# A nanobody against a DUF721 domain-containing protein

The target is a DUF721 domain-containing protein from Bacteroidota.

Target sequence: MGKGNEYTLKEAIEAMLHAYKLDGKLSEVKLIGTWEKVMGPAIQKYTRKIFIRNRVLYVELASAVLREELSYGKSKIVQSLNEECGGQIIDDIVLT

Starting nanobody, numbered sequentially along the chain: DVQLVESGGGLVQPGGSLRLSCAASGRTFSIKYMGWFRQAPGKAREFVVAISRGGSTKDAVSLEGRFTISRDNAKNTVYLQINSLRPEDTAVYYCASASLDLGGYRVIEESFDYWGQGTLVTVSS

A model of the two together, with the target as the first chain:
């Protein structure tokens, strides 16, 4: 109704959807960037690959001992990462 | 970066006591746990004890409560009190710190980010 909001209904819907997608991608980048802060530089050195797909964080670790040990506390890792990002970005973590 | 400096090692008699200190400096706000490992001659380094910023402790089961860790958060320093010293306690004692909250995990060396130079404790008559 105001001057700066003269969108057609279609344009307004598309702008809103774009904003939600961008916010989601920015949150994912933020969470991945938080990995070292939460887990520490030692574990970061063992991290070969890290990405998010369908609200699941995938982390490839170069140490079998570390992978096994972290598997016992996956829910704590998920909680810590989400809390550091100020939201519910991921629901689960897969350690490979 | 975090720097860890141990002190307090030395020669003690069996049955004696010793207190080790580890002072942390640098980016200490990132530390969630600090602890002690030891390495006896010819053996792998083994976990001794660790303490969280909040005061929760994790101990190696085999040490029978002879090793007590405490923390002075204002000084970013942890202390290891070793009582009833035995010859098999002879080792280099290392301080280490972790950014990972170790609650719910077994303690493994791979989880520790920074290490001190070590301080030698020798127990002999």
């Amino acid at each position: 109704m105001g001057k700066g909001n003269e969108y057609t209904l279609k344009e307004a819907i598309e702008a809103m959807l774009h904003a939600y997608k961008l916010d989601g991608k920015l949150s994912e980048v933020k969470l991945i960037g938080t990995w070292e802060k939460v887990m520490g530089p030692a574990i970061q050195k063992y991290t070969r690959k890290i990405f998010i797909r369908n609200r699941v964080l995938y982390v490839e670790l170069a140490s079998a001992v570390l992978r096994e040990e972290l598997s016992y506390g996956k829910s704590k890792i998920v909680q810590s990462l989400n809390e550091e990002c100020g939201g519910q970005i991921i629901d689960d973590i897969v350690l490979t | 970066d975090v720097q860890l400096v141990e002190s307090g090692g030395g020669l003690v008699q069996p049955g004696g006591s010793l207190r080790l200190s580890c002072a942390a400096s640098g980016r200490t706000f990132s530390i969630k746990y600090m602890g002690w490992f030891r390495q006896a001659p010819g053996k792998a380094r083994e976990f001794v004890v660790a303490i969280s910023r909040g005061g929760s402790t994790k101990d190696a089961v085999s040490l029978e409560g002879r090793f007590t860790i405490s923390r002075d958060n204002a000084k970013n320093t942890v202390y290891l009190q070793i009582n009833s010293l035995r010859p098999e306690d002879t080792a280099v004692y290392y301080c280490a710190s972790a950014s990972l909250d170790l609650g719910g995990y077994r303690v493994i060396e791979e989880s520790f980010d920074y290490w001190g130079q070590g301080t030698l404790v020798t127990v002999s008559s």

Every structure and binding effect we discuss is a computer prediction, with nothing measured in the laboratory.

## CDR3 around the target's L66 and E69

We begin with the replacement I108H in the binder's CDR3, and the predicted hold on the target is weaker. The isoleucine lies against the target's V65, L66 and E69. With histidine there is no reliable pose, so we cannot say which contacts survive. The starting design remains the parent sequence, our name for the best design so far.

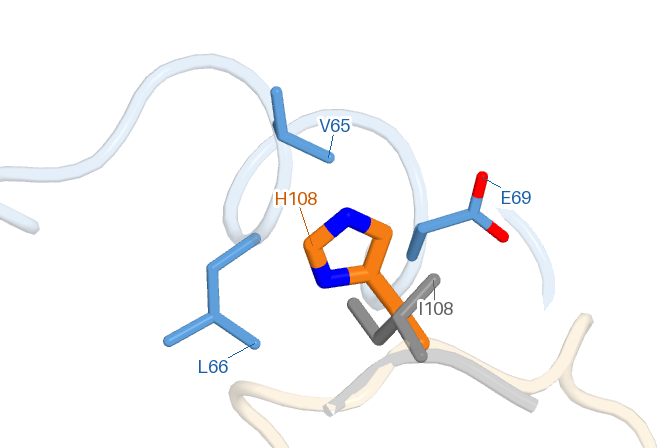
I108H beside the target's V65, L66 and E69, with the old side chain gray, the new one orange and target residues blue. Each close-up shows one of several predicted models, with close polar atoms joined by dashes; the discussion ignores those that don't recur across predictions.

Next we examine E110L, and the result is a predicted gain over the parent sequence. The binder's glutamate rests against the target's Y46, while leucine reaches both Y46 and L66. A greasy side chain probably suits this hydrophobic patch better than a charged one. Although the binder's I108 loses the target's V65, we carry E110L forward.

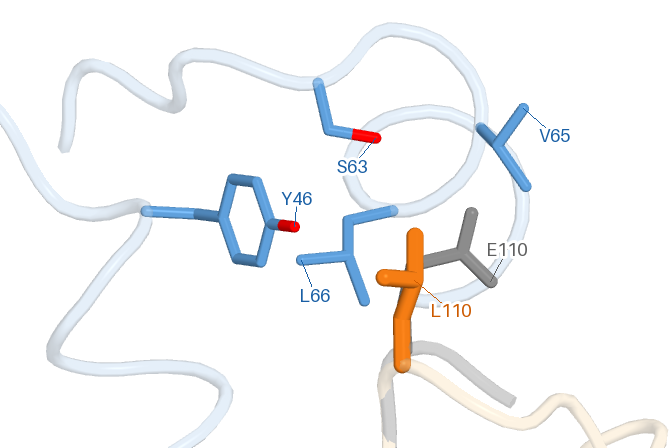
E110L with the target's Y46, S63, V65 and L66.

For R106P, the calculation places the variant about level with the parent sequence. The binder's arginine makes a salt bridge and a backbone hydrogen bond to the target's E69. Proline gives up both, but lies against the target's E69 and Y72, while the binder's S111 picks up the target's I43. Perhaps packing makes up for the polar bonds. We keep arginine.

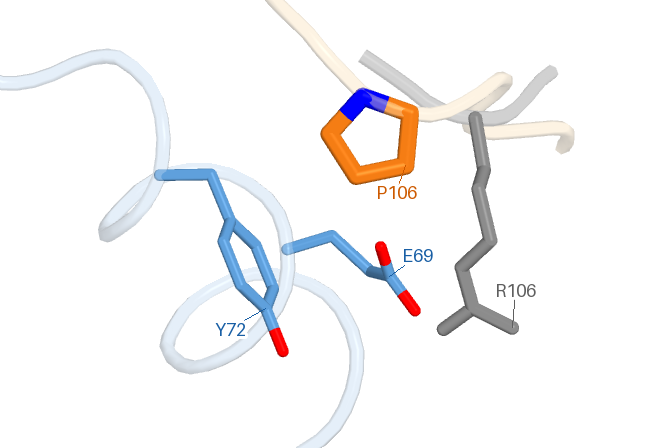
R106P with the target's E69 and Y72.

With S111L, predicted affinity increases. The binder's serine only grazes the target's L66, whereas leucine brushes I43, L66, E69 and L70. These contacts are all light, but a larger nonpolar group may cover this mostly hydrophobic surface better. S111L joins the parent sequence.

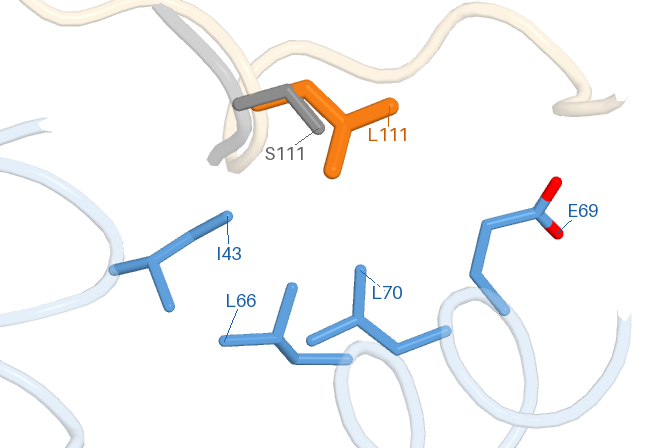
S111L with the target's I43, L66, E69 and L70.

With R106L, the binder is predicted to hold the target less firmly. Arginine's bonds to the target's E69 disappear again, and unlike proline, leucine finds no lasting contact in exchange. The binder's D101 also loses its salt bridge to the target's K76, and the binder's Y105 leaves E69. The cost seems to spread along the loop, and arginine stays.

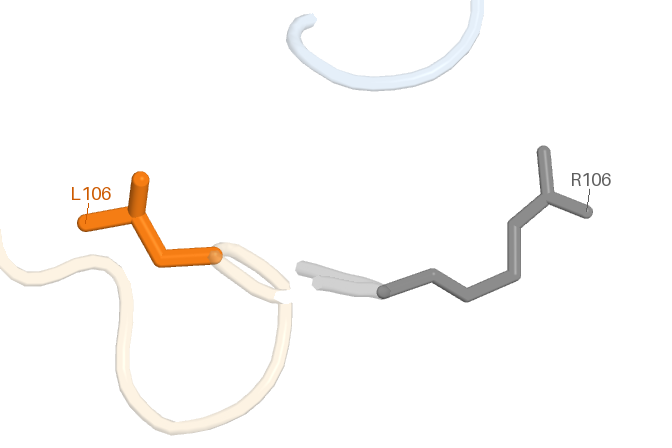
R106L, with the old binder superimposed on the new pose and no target residue near enough to draw.

When L110I and L111P are introduced together, the modelled complex is far weaker. In the parent sequence, L110 sits against the target's Y46, V65 and L66, with L111 lightly touching the surface nearby. The variant has no trustworthy pose. Proline restricts the backbone and could distort the loop, but this trial cannot separate the replacements. Neither is kept.

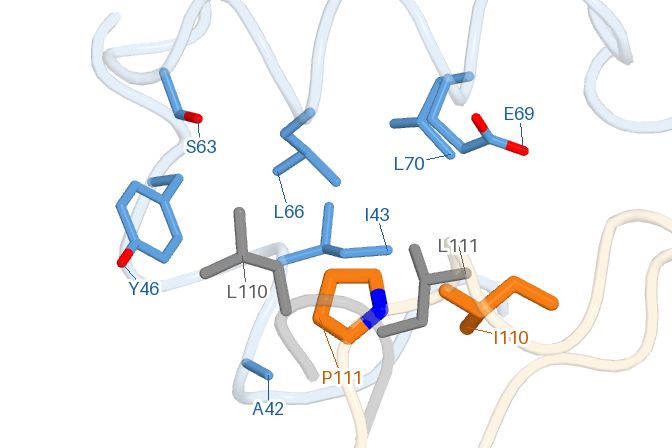
L110I and L111P laid onto the earlier pose, near the target's I43, Y46, L66 and L70.

In the variant combining I108H and L110I, the predicted hold is stronger. Isoleucine keeps leucine's contacts with the target's Y46, V65 and L66, and histidine adds V65 to its position's contact with E69. The binder's R106 trades its backbone hydrogen bond to E69 for a salt bridge to the target's E68, plus packing and a hydrogen bond with Y72.

We carry both forward without crediting either alone. Each has appeared in a losing variant, so context evidently matters, and proline becomes the likelier culprit in the previous trial.

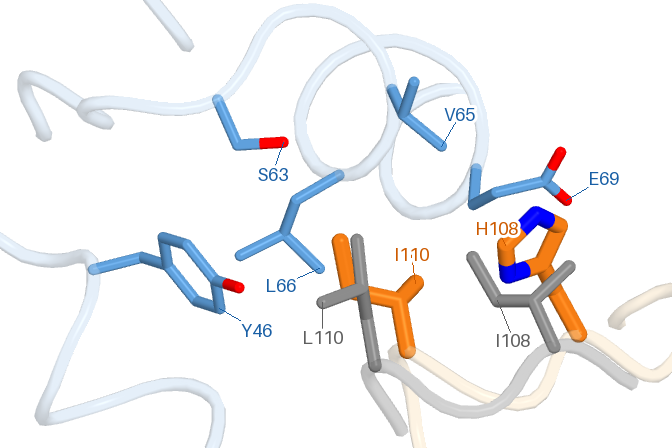
I108H and L110I with the target's Y46, S63, V65, L66 and E69.

## Along the interface from the target's P41 to K76

We now test Y114H, and the computed result is a loss relative to the parent sequence. The binder's tyrosine rests on the target's P41, which histidine hardly reaches, and the binder's D113 loses its packing against the target's A42. Aromatic rings often pair well with proline, and the smaller, more polar histidine probably covers it less well. Tyrosine stays.

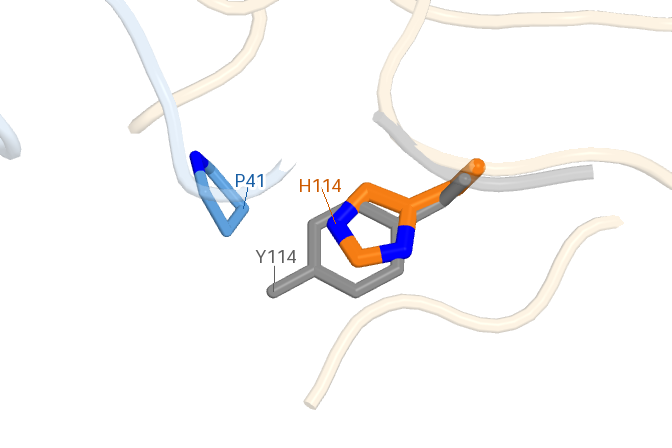
Y114H with the target's P41.

For I110Q, the prediction falls far below the parent sequence. Glutamine retains the target's Y46 and L66 and adds a hydrogen bond to S63, but loses V65. The binder's H108 and D113 also lose packing against the target's E69 and A42, respectively. As with the original glutamate, a polar group seems ill suited here, even with a hydrogen bond to offer. We keep isoleucine.

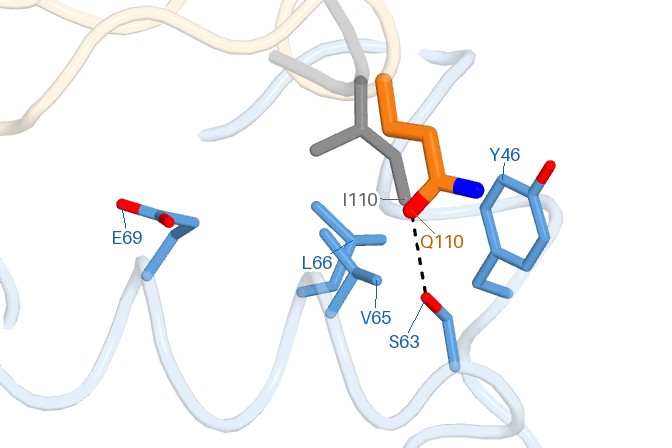
I110Q with the target's Y46, S63, V65, L66 and E69.

With D101A and Y105G together, predicted affinity decreases. Alanine cannot make aspartate's salt bridge to the target's K76, and glycine gives up tyrosine's contacts with the target's L70 and G73. The binder's L102 gains the target's L70 and I77, but R106 loses several interactions. Either truncation could be responsible, and we take neither forward.

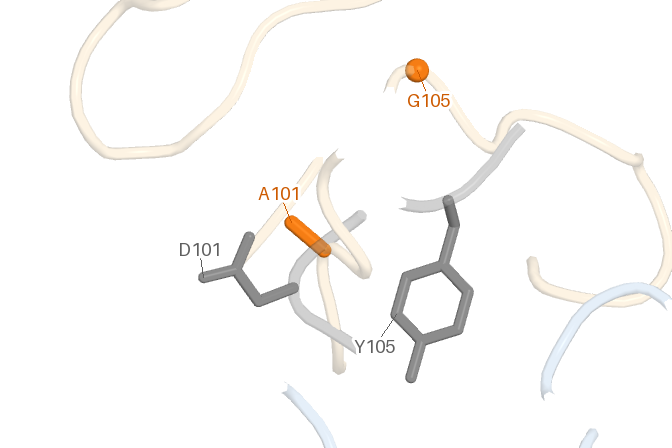
D101A and Y105G, with the old binder superimposed on the new pose and no target residue within drawing range.

With R106E and Y114L, the binder is expected to hold the target far less firmly. Glutamate brings a negative charge toward the target's E68 and E69, forfeiting both salt bridges and the contacts with Y72. Leucine loses tyrosine's contact with the target's P41. Charge repulsion and lost packing are both plausible causes, and the pair is dropped.

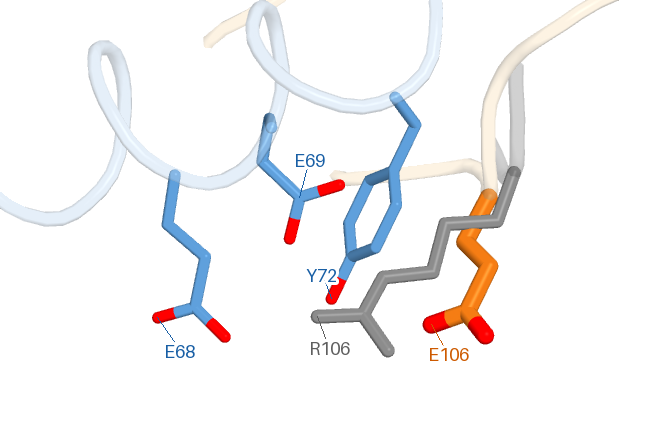
R106E with the target's E68, E69 and Y72.

When D101W and R106Y are introduced, the predicted complex is weaker. Tryptophan only skims the target's K76, and tyrosine lies against E69 and Y72, so the salt bridges from both positions are gone. The binder's Y105 also leaves the target's L70 and G73, though L102 gains I77. Added bulk apparently fails to compensate, but we cannot apportion the loss. The parent sequence stands.

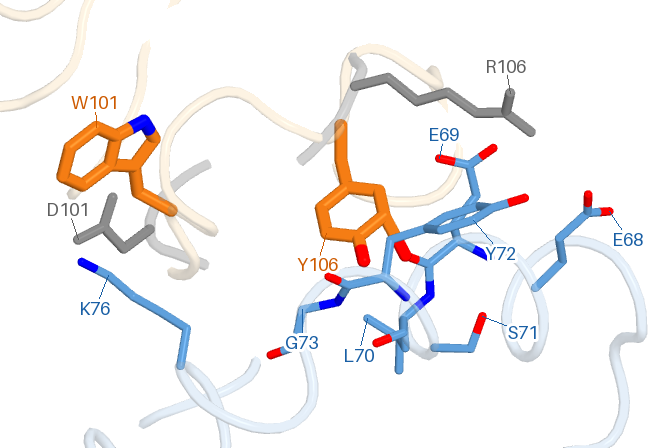
D101W and R106Y with target residues including E68, E69, Y72 and K76.

In the L100A variant, the modelled hold is weaker. Alanine still touches the target's M39, as leucine does, but the binder's Y105 loses its hydrogen bond to the target's G73, and D113 its packing against A42. The larger leucine may help seat the whole loop, and we retain it.

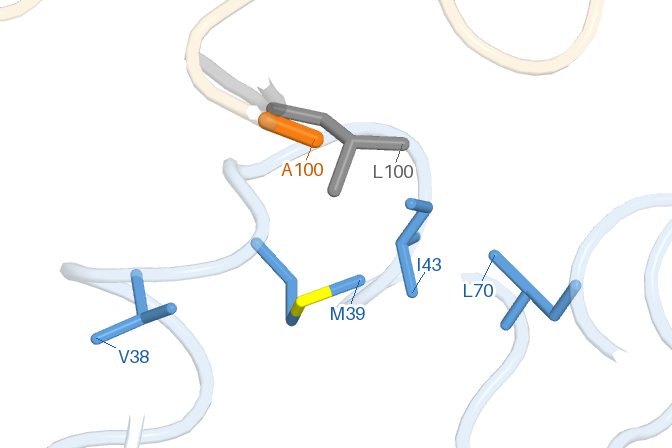
L100A with the target's V38, M39, I43 and L70.

Turning to Y105F, we find a predicted gain over the parent sequence. The binder's tyrosine touches the target's L70 and G73 and hydrogen bonds to the G73 backbone. Phenylalanine lacks the hydroxyl for that bond, yet keeps both packing contacts and adds the target's K76 and I77. The plain ring probably settles better against this largely nonpolar stretch of helix. Y105F is carried forward.

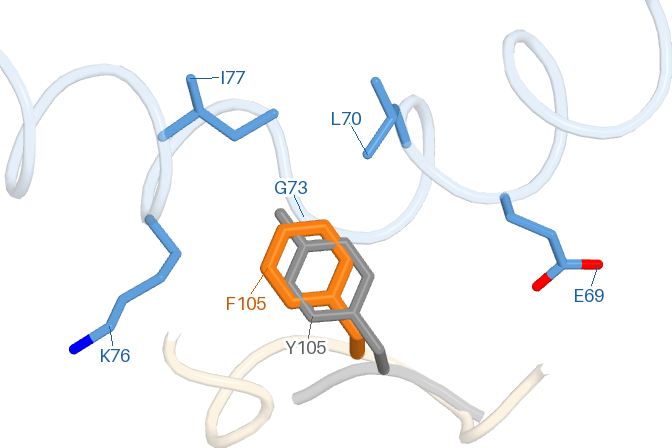
Y105F with the target's E69, L70, G73, K76 and I77.

## CDR3 near the target's A42 and Y46

For D113E, the calculation puts the variant far below the parent sequence. The binder's aspartate fits against the target's G40 and P41 and hydrogen bonds to the A42 backbone. Glutamate keeps that bond, but its packing moves to P41 and A42. Meanwhile, the binder's I110 and Y114 lose the target's Y46 and P41, respectively. One extra methylene may be enough to displace these neighbours, so aspartate stays.

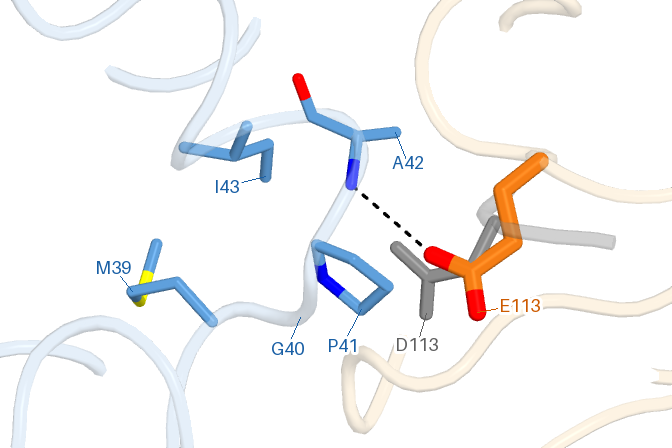
D113E with the target's G40, P41, A42 and adjacent residues.

With D113V, predicted affinity drops sharply. Valine touches only the target's G40, the hydrogen bond to A42 is gone, and the pose shifts. The binder's R27 and K32 form salt bridges to the target's E84 and E83, but R27 also approaches the target's like-charged K37, and the binder's F105 and R106 lose contacts. Taken with D113E, this suggests that both length and hydrogen bonding matter here. Again we keep aspartate.

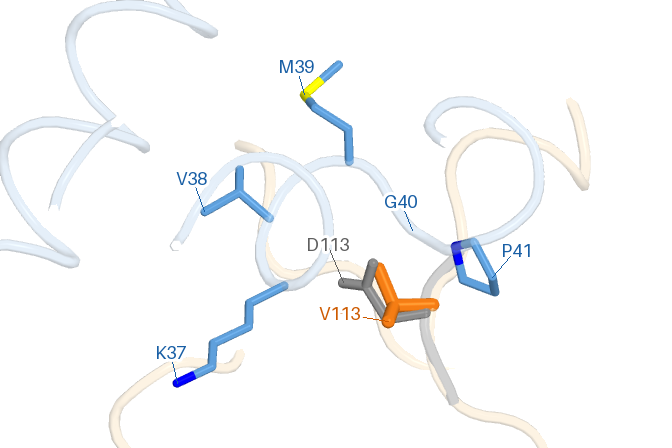
D113V, with the old binder superimposed on the new pose, near the target's K37, V38, M39, G40 and P41.

With I110V, the binder is predicted to hold the target about as firmly. Valine gives up the target's Y46 and V65, keeps L66 and adds E69. Since glutamine retains Y46 and fares much worse, nonpolar character seems more important than that particular contact. Isoleucine remains in the parent sequence.

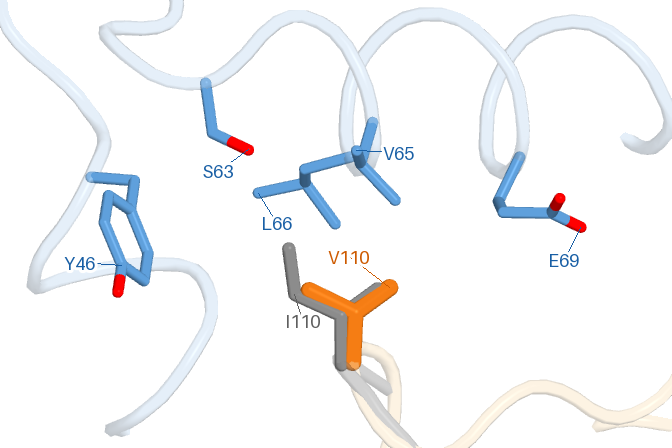
I110V with the target's Y46, S63, V65, L66 and E69.

When F112I is introduced, the computed binding is essentially no different. Both side chains only graze the target's A42, although the binder's I110 gains a contact with the target's E69. Position 112 probably contributes little directly, and phenylalanine stays.

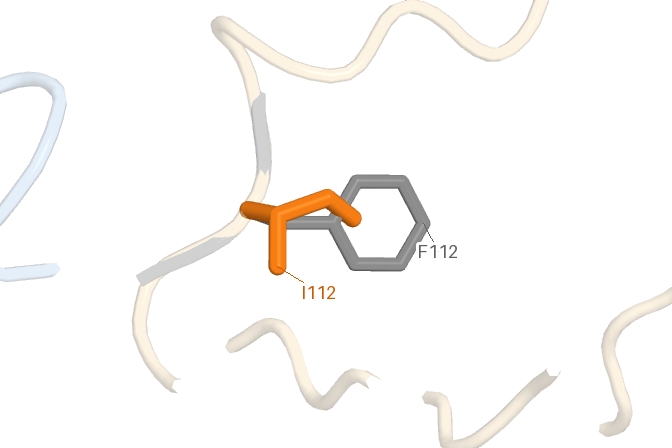
F112I, with no target residue close enough to be drawn.

## What this target wants from a binder

The best design is the parent sequence established by Y105F. It differs from the start by Y105F, I108H, E110I and S111L, and is predicted to bind far better, with a confidently modelled interface.

Final sequence: DVQLVESGGGLVQPGGSLRLSCAASGRTFSIKYMGWFRQAPGKAREFVVAISRGGSTKDAVSLEGRFTISRDNAKNTVYLQINSLRPEDTAVYYCASASLDLGGFRVHEILFDYWGQGTLVTVSS

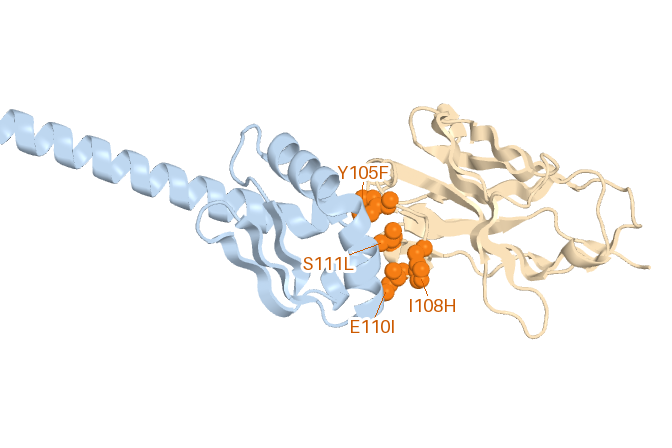
The whole final complex, with the target pale blue, the binder pale orange and side chains that differ from the start as orange spheres.

The predictions favor a CDR3 that lays nonpolar side chains against the target's helices. That means phenylalanine at binder position 105 against the target's L70, G73, K76 and I77, and an aliphatic residue at 110 beside the target's L66. They also favor leucine at 100 against the target's M39, leucine at 111, and tyrosine at 114 over the target's P41. Histidine at 108, next to the target's E69, is supported only in combination with isoleucine at 110.

Among polar residues, the clearest predicted preference is aspartate at binder position 113, bonded to the target's A42 backbone. Arginine at 106 complements the target's E68 and E69, although proline does about as well in an earlier parent sequence. Aspartate at 101 pairs with the target's K76, but its contribution is never isolated.

The predictions argue against glutamate or glutamine at binder position 110, leucine at 106, glutamate or valine at 113, and trimming the side chains at 100 or 114. On the weaker evidence of paired replacements, they also discourage proline at 111, glycine at 105 and a negative charge at 106.